The target is a putative DeoR family transcriptional regulator from Bacillota, stage III sporulation protein D.

Target sequence: MQDHIRERVLKIAAYLVQHNCTVRQAAIVFRVSKSTVHKDVTERLPRLNEDLAGKVRQVLDQNKAERHLRGGEATRKKYQEKKERRISPPVAE

Starting minibinder sequence: GNVDIEELKKELEELQKELLEKGIKADAFVQDKPFDDPDDEGPLLPRLVIDVYPKIDGKPIFVFVDMPIDDGAKKVIELIKKIFLQ

In silico complex, binder last:
């Protein structure tokens, strides 16, 4: 694994856990595709730090559970309000 | 298309090494596992993913390919080599 990828994997993982954010949001911040974020945290991260991989998996599972609930509108509204307070989203390419 | 995925994985690994030798950061792989994205009903798999960070005027820019693998996958890899490796 190239050094820049190893560093990115750990940075993405830390970001996901600290901000409890989605794969899409991390992809924008780190300028990678969603496919790359998914590979980083599901395949690459466990080889680098199993404990952090477990924490990231919990974040991703929680995000999935929240989106599958039709009553999840309250959770989405709370998240949307926090995003609006933080100004405009990052520029995507 | 009937494309040899293991051969493509090897070609992508070699591409990354060649780009790195030229000082170009890259990440290149085949995505063949389901992507659990609730905004996406399921992408066509497998996918060819190539992230390349060439420098223009000393600033890295982001250039990428993220596409379903078909008969054109090798031509796309050769095009990336032609652009960045000459």
């Amino acid at each position: 694994m190239q050094d820049h990828i190893r560093e990115r994997v750990l940075k993405i993982a830390a970001y996901l856990v600290q901000h409890n954010c989605t794969v899409r949001q991390a992809a924008i911040v780190f300028r990678v595709s969603k496919s790359t974020v998914h590979k980083d945290v599901t395949e690459r991260l466990p080889r680098l730090n199993e404990d952090l991989a477990g924490k990231v998996r919990q974040v991703l599972d929680q995000n999935k559970a929240e989106r599958h609930l039709r009553g999840g509108e309250a959770t989405r509204k709370k998240y949307q309000e926090k995003k609006e307070r933080r100004i405009s989203p990052p520029v995507a390419e | 298309g009937n494309v040899d995925i293991e051969e493509l994985k090897k070609e992508l690994e070699e591409l990354q090494k060649e780009l790195l030798e030229k000082g170009i950061k890259a990440d290149a792989f085949v995505q063949d596992k389901p992507f659990d994205d609730p905004d996406d009903e399921g992408p066509l798999l497998p996918r060819l993913v190539i992230d390349v960070y060439p420098k223009i005027d000393g600033k890295p820019i982001f250039v990428f390919v993220d596409m379903p693998i078909d008969d054109g996958a090798k031509k796309v890899i050769e095009l990336i080599k032609k652009i960045f490796l000459q």

All structures and effects on binding described here are computed, and none has been tested by experiment.

## Variant 1: Lys25Glu

Lys25, in a binder loop, rests against the target's His4. Reversing its charge with Lys25Glu is predicted to leave binding about the same, and the starting design remains the current lead. Glutamate keeps the His4 contact, which suggests that it does not depend on a positive charge.

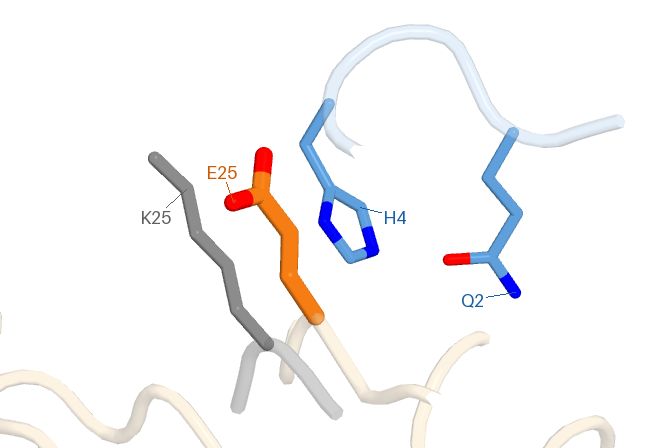
Lys25Glu beside target Gln2 and His4, with the old side chain in gray, the new one in orange and target residues in blue. The close-ups each come from a single predicted structure, whose polar contacts are dashed; the text goes by what most predictions agree on, which may be fewer bonds.

## Variant 2: Phe29Ile

Phe29Ile removes a ring in the binder's first strand that lies against target Thr36 and Lys39. The replacement is computed to be unfavorable. Isoleucine reaches Lys39 but not Thr36, probably because it covers less of the target helix.

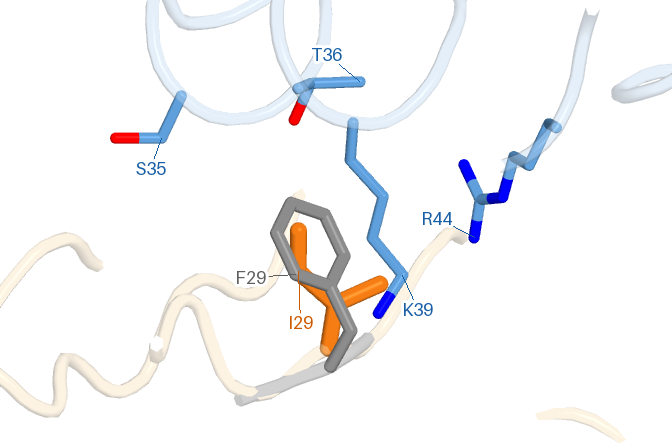
Phe29Ile with target Ser35, Thr36, Lys39 and Arg44.

## Variant 3: Asp51Asn

In the binder's second strand, Asp51 forms a hydrogen bond with target Thr36. Asp51Asn is predicted to weaken binding. The binder docks differently, leaving the asparagine just grazing target Val29. Since the side chains are similar in size, the charged carboxylate may be the better partner for the threonine hydroxyl.

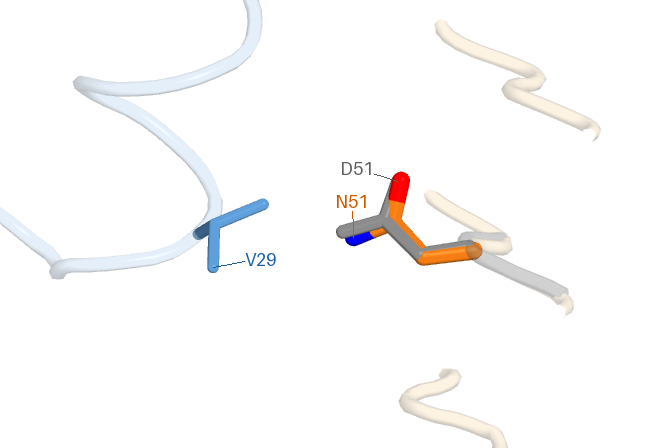
Asp51Asn near target Val29, with the earlier binder superimposed on the new pose.

## Variant 4: Phe64Arg

Phe64Arg alters a third-strand residue that has no consistent contact with the target. The change is predicted to be harmless, without clear benefit, and is not kept. Arginine hydrogen-bonds to the backbone of target Arg31 and touches Val32 and Ser33. However, binder Tyr53 and Phe62 lose their contacts with that loop, so gains and losses may cancel.

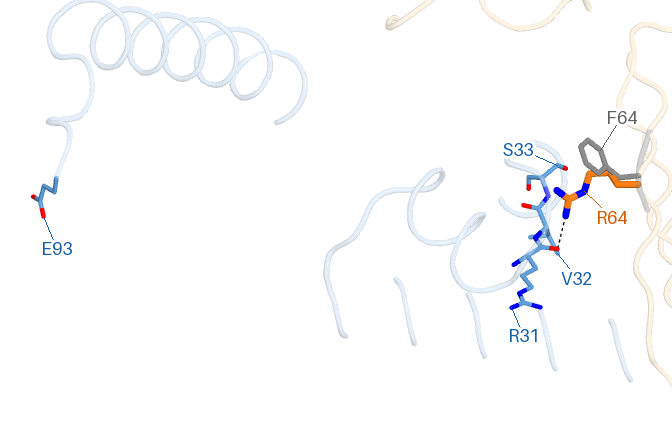
Phe64Arg with target Arg31, Val32, Ser33 and Glu93.

## Variant 5: Leu20Lys

Leu20, in the binder's first helix, touches target Gln2. The Leu20Lys variant is expected to be a stronger binder and becomes the current lead. Lysine touches the same residue, so the contacts do not explain the gain.

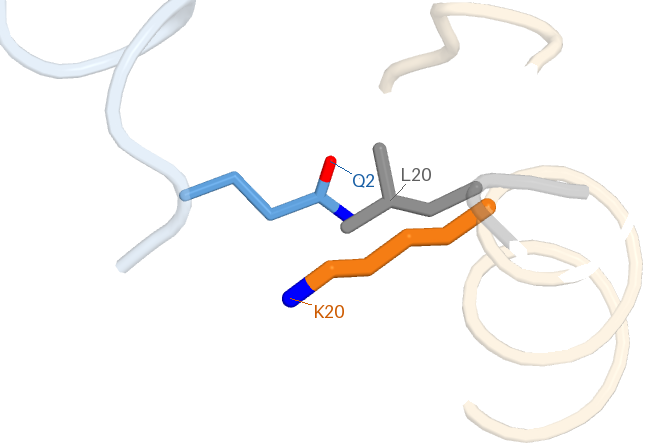
Leu20Lys beside target Gln2.

## Variant 6: Asp40Trp

The binder's loop residue Asp40 only brushes target Lys34 and Arg67. Asp40Trp is predicted to be severely damaging. The variant cannot be placed reliably on the target, so its contacts are unknown. A bulky, uncharged ring may be a poor substitute for a small acid near these basic residues.

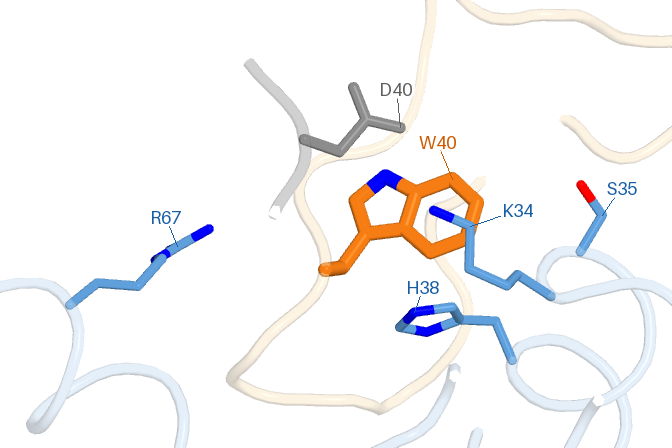
Asp40Trp superimposed on the earlier pose, near target Lys34, Ser35, His38 and Arg67.

## Variant 7: Phe29Gln

Phe29Gln puts a flexible amide where the binder's ring meets target Thr36 and Lys39. This is computed to be highly unfavorable. No dependable binding arrangement emerges, plausibly because glutamine offers too little nonpolar surface to the threonine methyl group and the lysine's carbon chain.

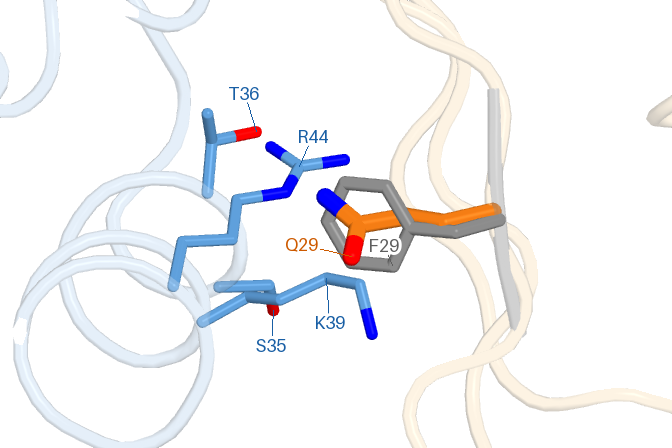
Phe29Gln superimposed on the earlier pose, with target Ser35, Thr36, Lys39 and Arg44.

## Variant 8: Phe29Asn

A shorter amide, introduced by Phe29Asn, replaces the same ring against target Thr36 and Lys39. The variant is expected to be a much weaker binder than the current lead. Its position on the target is again uncertain. Asparagine gives up both size and hydrophobicity, and it also tends to suit strands poorly.

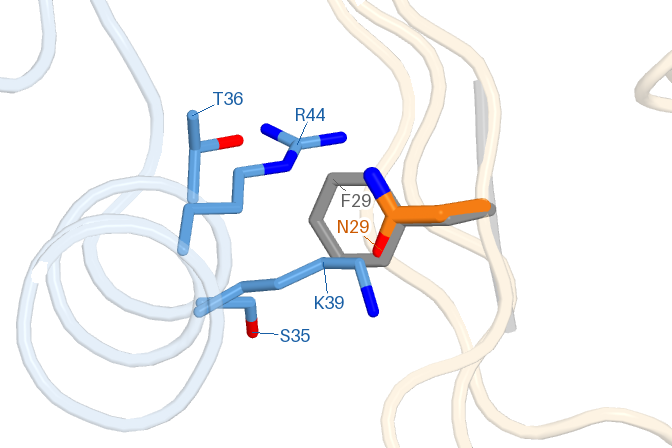
Phe29Asn overlaid on the earlier pose, with target Ser35, Thr36, Lys39 and Arg44.

## Variant 9: Phe62Tyr

Phe62, in a binder loop, lies against target Arg31 and Val32. Adding a hydroxyl through Phe62Tyr is predicted to strengthen binding, and the replacement joins Lys20 in the current lead. Tyrosine keeps the ring contacts and hydrogen-bonds to the backbone of target Ser33, as binder Asp51 now also does. The likely advantage is a polar bond gained with no sacrifice of packing.

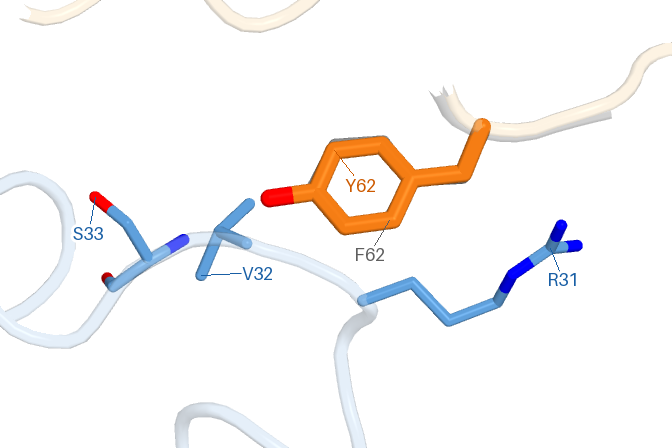
Phe62Tyr against target Arg31, Val32 and Ser33.

## Variant 10: Phe29Val

Phe29Val shrinks the binder side chain that spans target Thr36 and Lys39 while keeping it nonpolar. The predicted effect is very harmful. Valine touches only Lys39, and binder Asp37 loses its salt bridge to target Lys34. Hydrophobicity alone seems insufficient without the breadth of the ring.

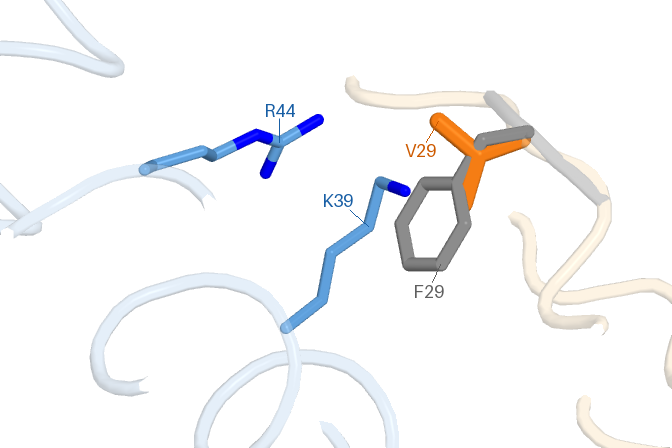
Phe29Val near target Lys39 and Arg44, with the earlier binder superimposed on the new pose.

## Variant 11: Lys20Glu

In the current lead, Lys20 makes only glancing contact with target Gln2. Lys20Glu is predicted to be tolerated, with little change, and lysine stays. Glutamate rests against Gln2 and hydrogen-bonds to it, but competition from water may leave that bond with little net value.

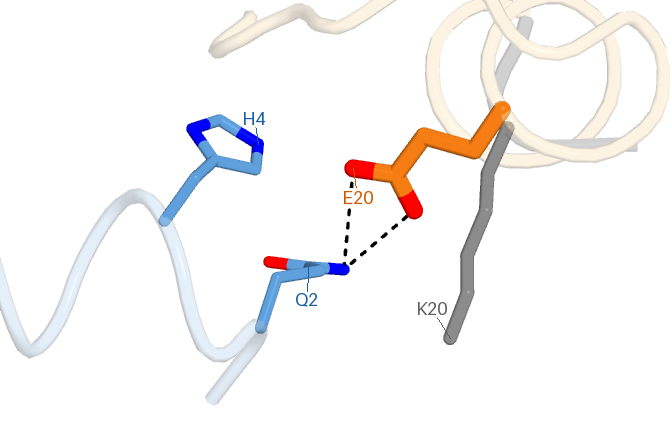
Lys20Glu near target Gln2 and His4.

## Variant 12: Gln31Arg

Gln31, in the binder's first strand, sits against target Ser35. Gln31Arg is computed to be unfavorable. Arginine keeps the contact and adds a hydrogen bond to Ser35. In the adjoining binder loop, Asp39 gains a backbone hydrogen bond to target Lys34, while Lys33 parts from target Glu43. Accommodating the longer, charged side chain may cost more than the new bonds return.

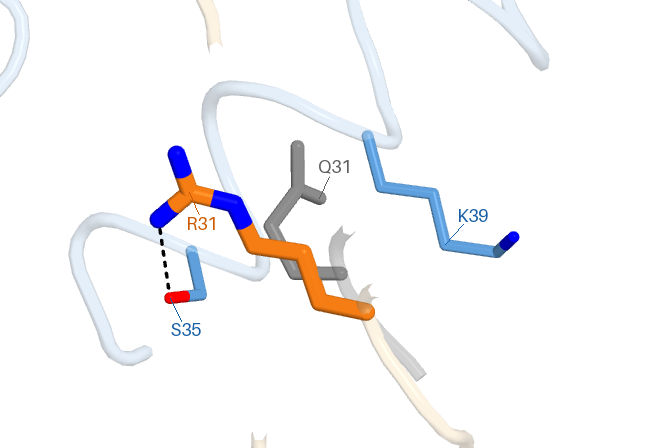
Gln31Arg with target Ser35 and Lys39.

## Variant 13: Gln31Asn

Gln31Asn shortens the binder side chain touching target Ser35 by one methylene group. This is predicted to weaken binding greatly. Asparagine scarcely reaches the serine, suggesting that the amide is useful only at sufficient length.

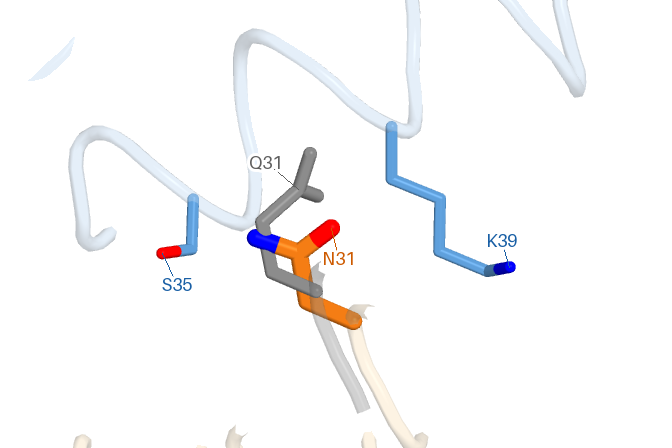
Gln31Asn with target Ser35 and Lys39.

## Variant 14: Gln31Ile

With Gln31Ile, a branched hydrocarbon takes the glutamine's place against target Ser35. The result is expected to be a weaker binder. Isoleucine still touches Ser35, but the binder shifts, separating its Val49 from that serine and its Lys33 from target Glu43. New contacts, including some with the target's C-terminal stretch, apparently fail to compensate.

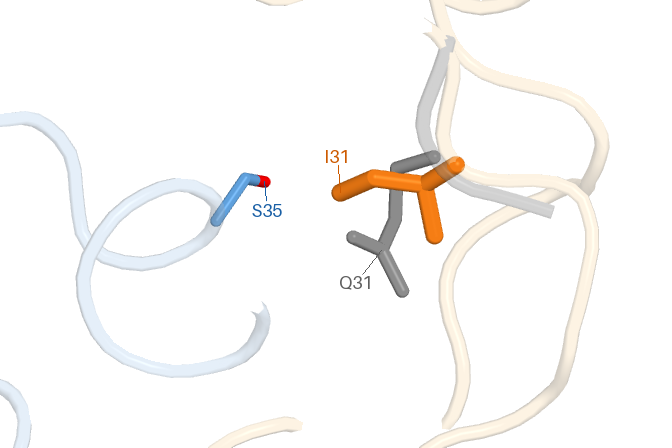
Gln31Ile beside target Ser35, with the earlier binder overlaid on the new pose.

## Variant 15: Asp66Lys

From the binder's third strand, Asp66 hydrogen-bonds to target Ser33 and Ser35. Asp66Lys is predicted to be damaging. Lysine bonds only to Ser35 and, among other rearrangements, binder Asp37 trades its salt bridge with target Lys34 for a hydrogen bond to His38. A compact carboxylate appears better suited to bridging the serines.

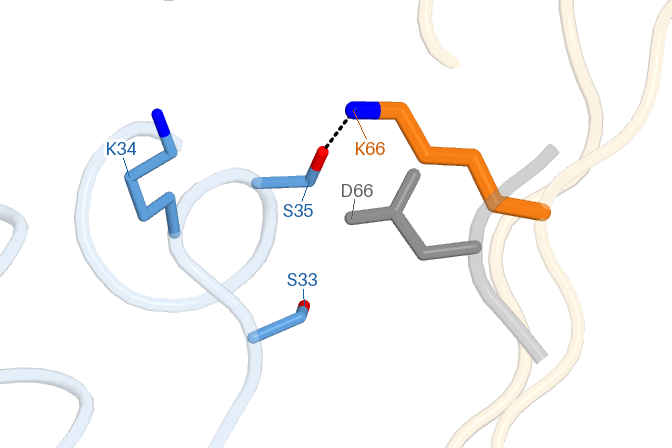
Asp66Lys with target Ser33, Lys34 and Ser35.

## Variant 16: Pro60Glu

Pro60, in a binder loop, lies at the edge of contact with target Arg31. Pro60Glu is computed to be favorable and is carried into the current lead. Glutamate forms a salt bridge with Arg31, the probable source of the gain. Binder Pro38 also acquires a backbone hydrogen bond to target Arg67.

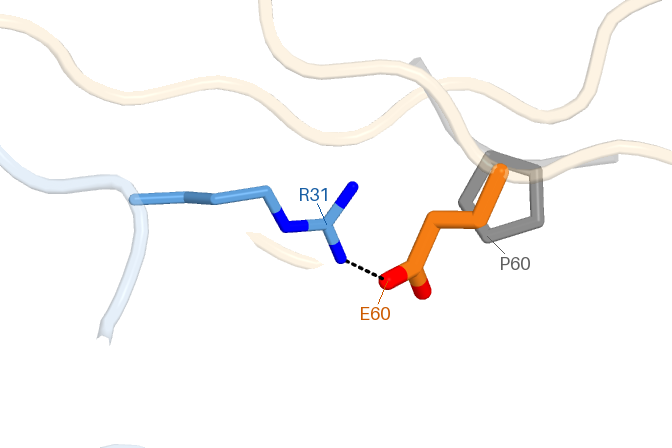
Pro60Glu beside target Arg31.

## Variant 17: Lys20Glu with Glu60 present

Lys20Glu is now made in the lead carrying Glu60, where Lys20 touches target Gln2. Predicted binding is essentially unchanged, so lysine is retained. Glutamate hydrogen-bonds to target Gln2 and His4, but binder Ala26 loses its backbone bond to His4. Target Arg67 likewise gains a salt bridge with binder Glu41 and loses a bond to the backbone of binder Asp37. These exchanges may roughly balance.

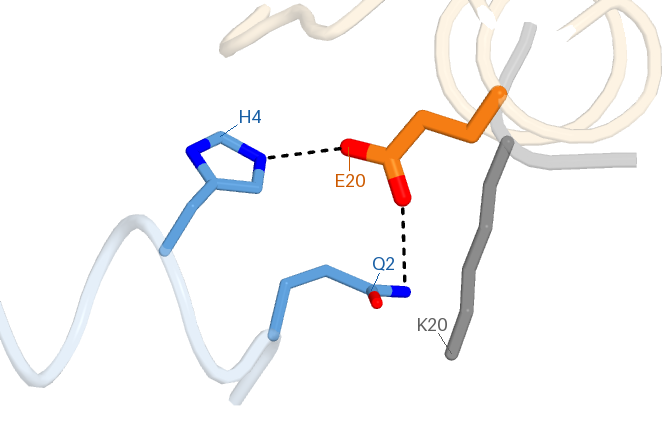
Lys20Glu with target Gln2 and His4.

## What the target wants from a binder

The best design combines Leu20Lys, Phe62Tyr and Pro60Glu, and is expected to be a much stronger binder than the starting design.

Final sequence: GNVDIEELKKELEELQKELKEKGIKADAFVQDKPFDDPDDEGPLLPRLVIDVYPKIDGKEIYVFVDMPIDDGAKKVIELIKKIFLQ

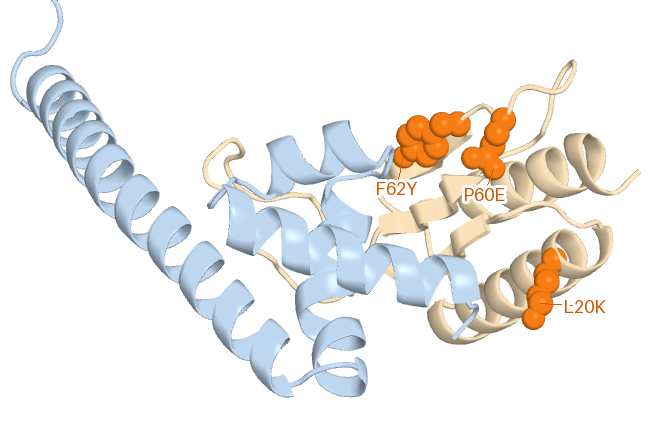
The final complex, with the target in pale blue, the binder in pale orange and side chains that differ from the start as orange spheres.

The predictions favor a close fit to the target helix bearing Ser35, Thr36 and Lys39. On the binder, this means a broad aromatic ring at position 29, the length and neutral amide of glutamine at 31, and carboxylates at 51 and 66 to accept hydrogen bonds. Beside the target loop from Arg31 to Ser33, they favor tyrosine at binder position 62, which both packs and bonds to the backbone, and glutamate at 60 to pair with the arginine.

The binder's acidic loop, including Asp36, Asp37 and Asp40, complements target Lys34, Lys64 and Arg67, although only position 40 is varied. Binder Asp27, also unvaried, forms salt bridges with target Arg8 and Arg44. At binder position 20, lysine is preferred to leucine and glutamate does about as well as lysine, while positions 25 and 64 tolerate the replacements tried.

The predictions argue against smaller or polar residues at binder position 29, shorter, branched or positive ones at 31, tryptophan at 40, and loss of the acid at 51 or 66. They also suggest that a new hydrogen bond is not enough by itself, and must be weighed against the contacts it displaces.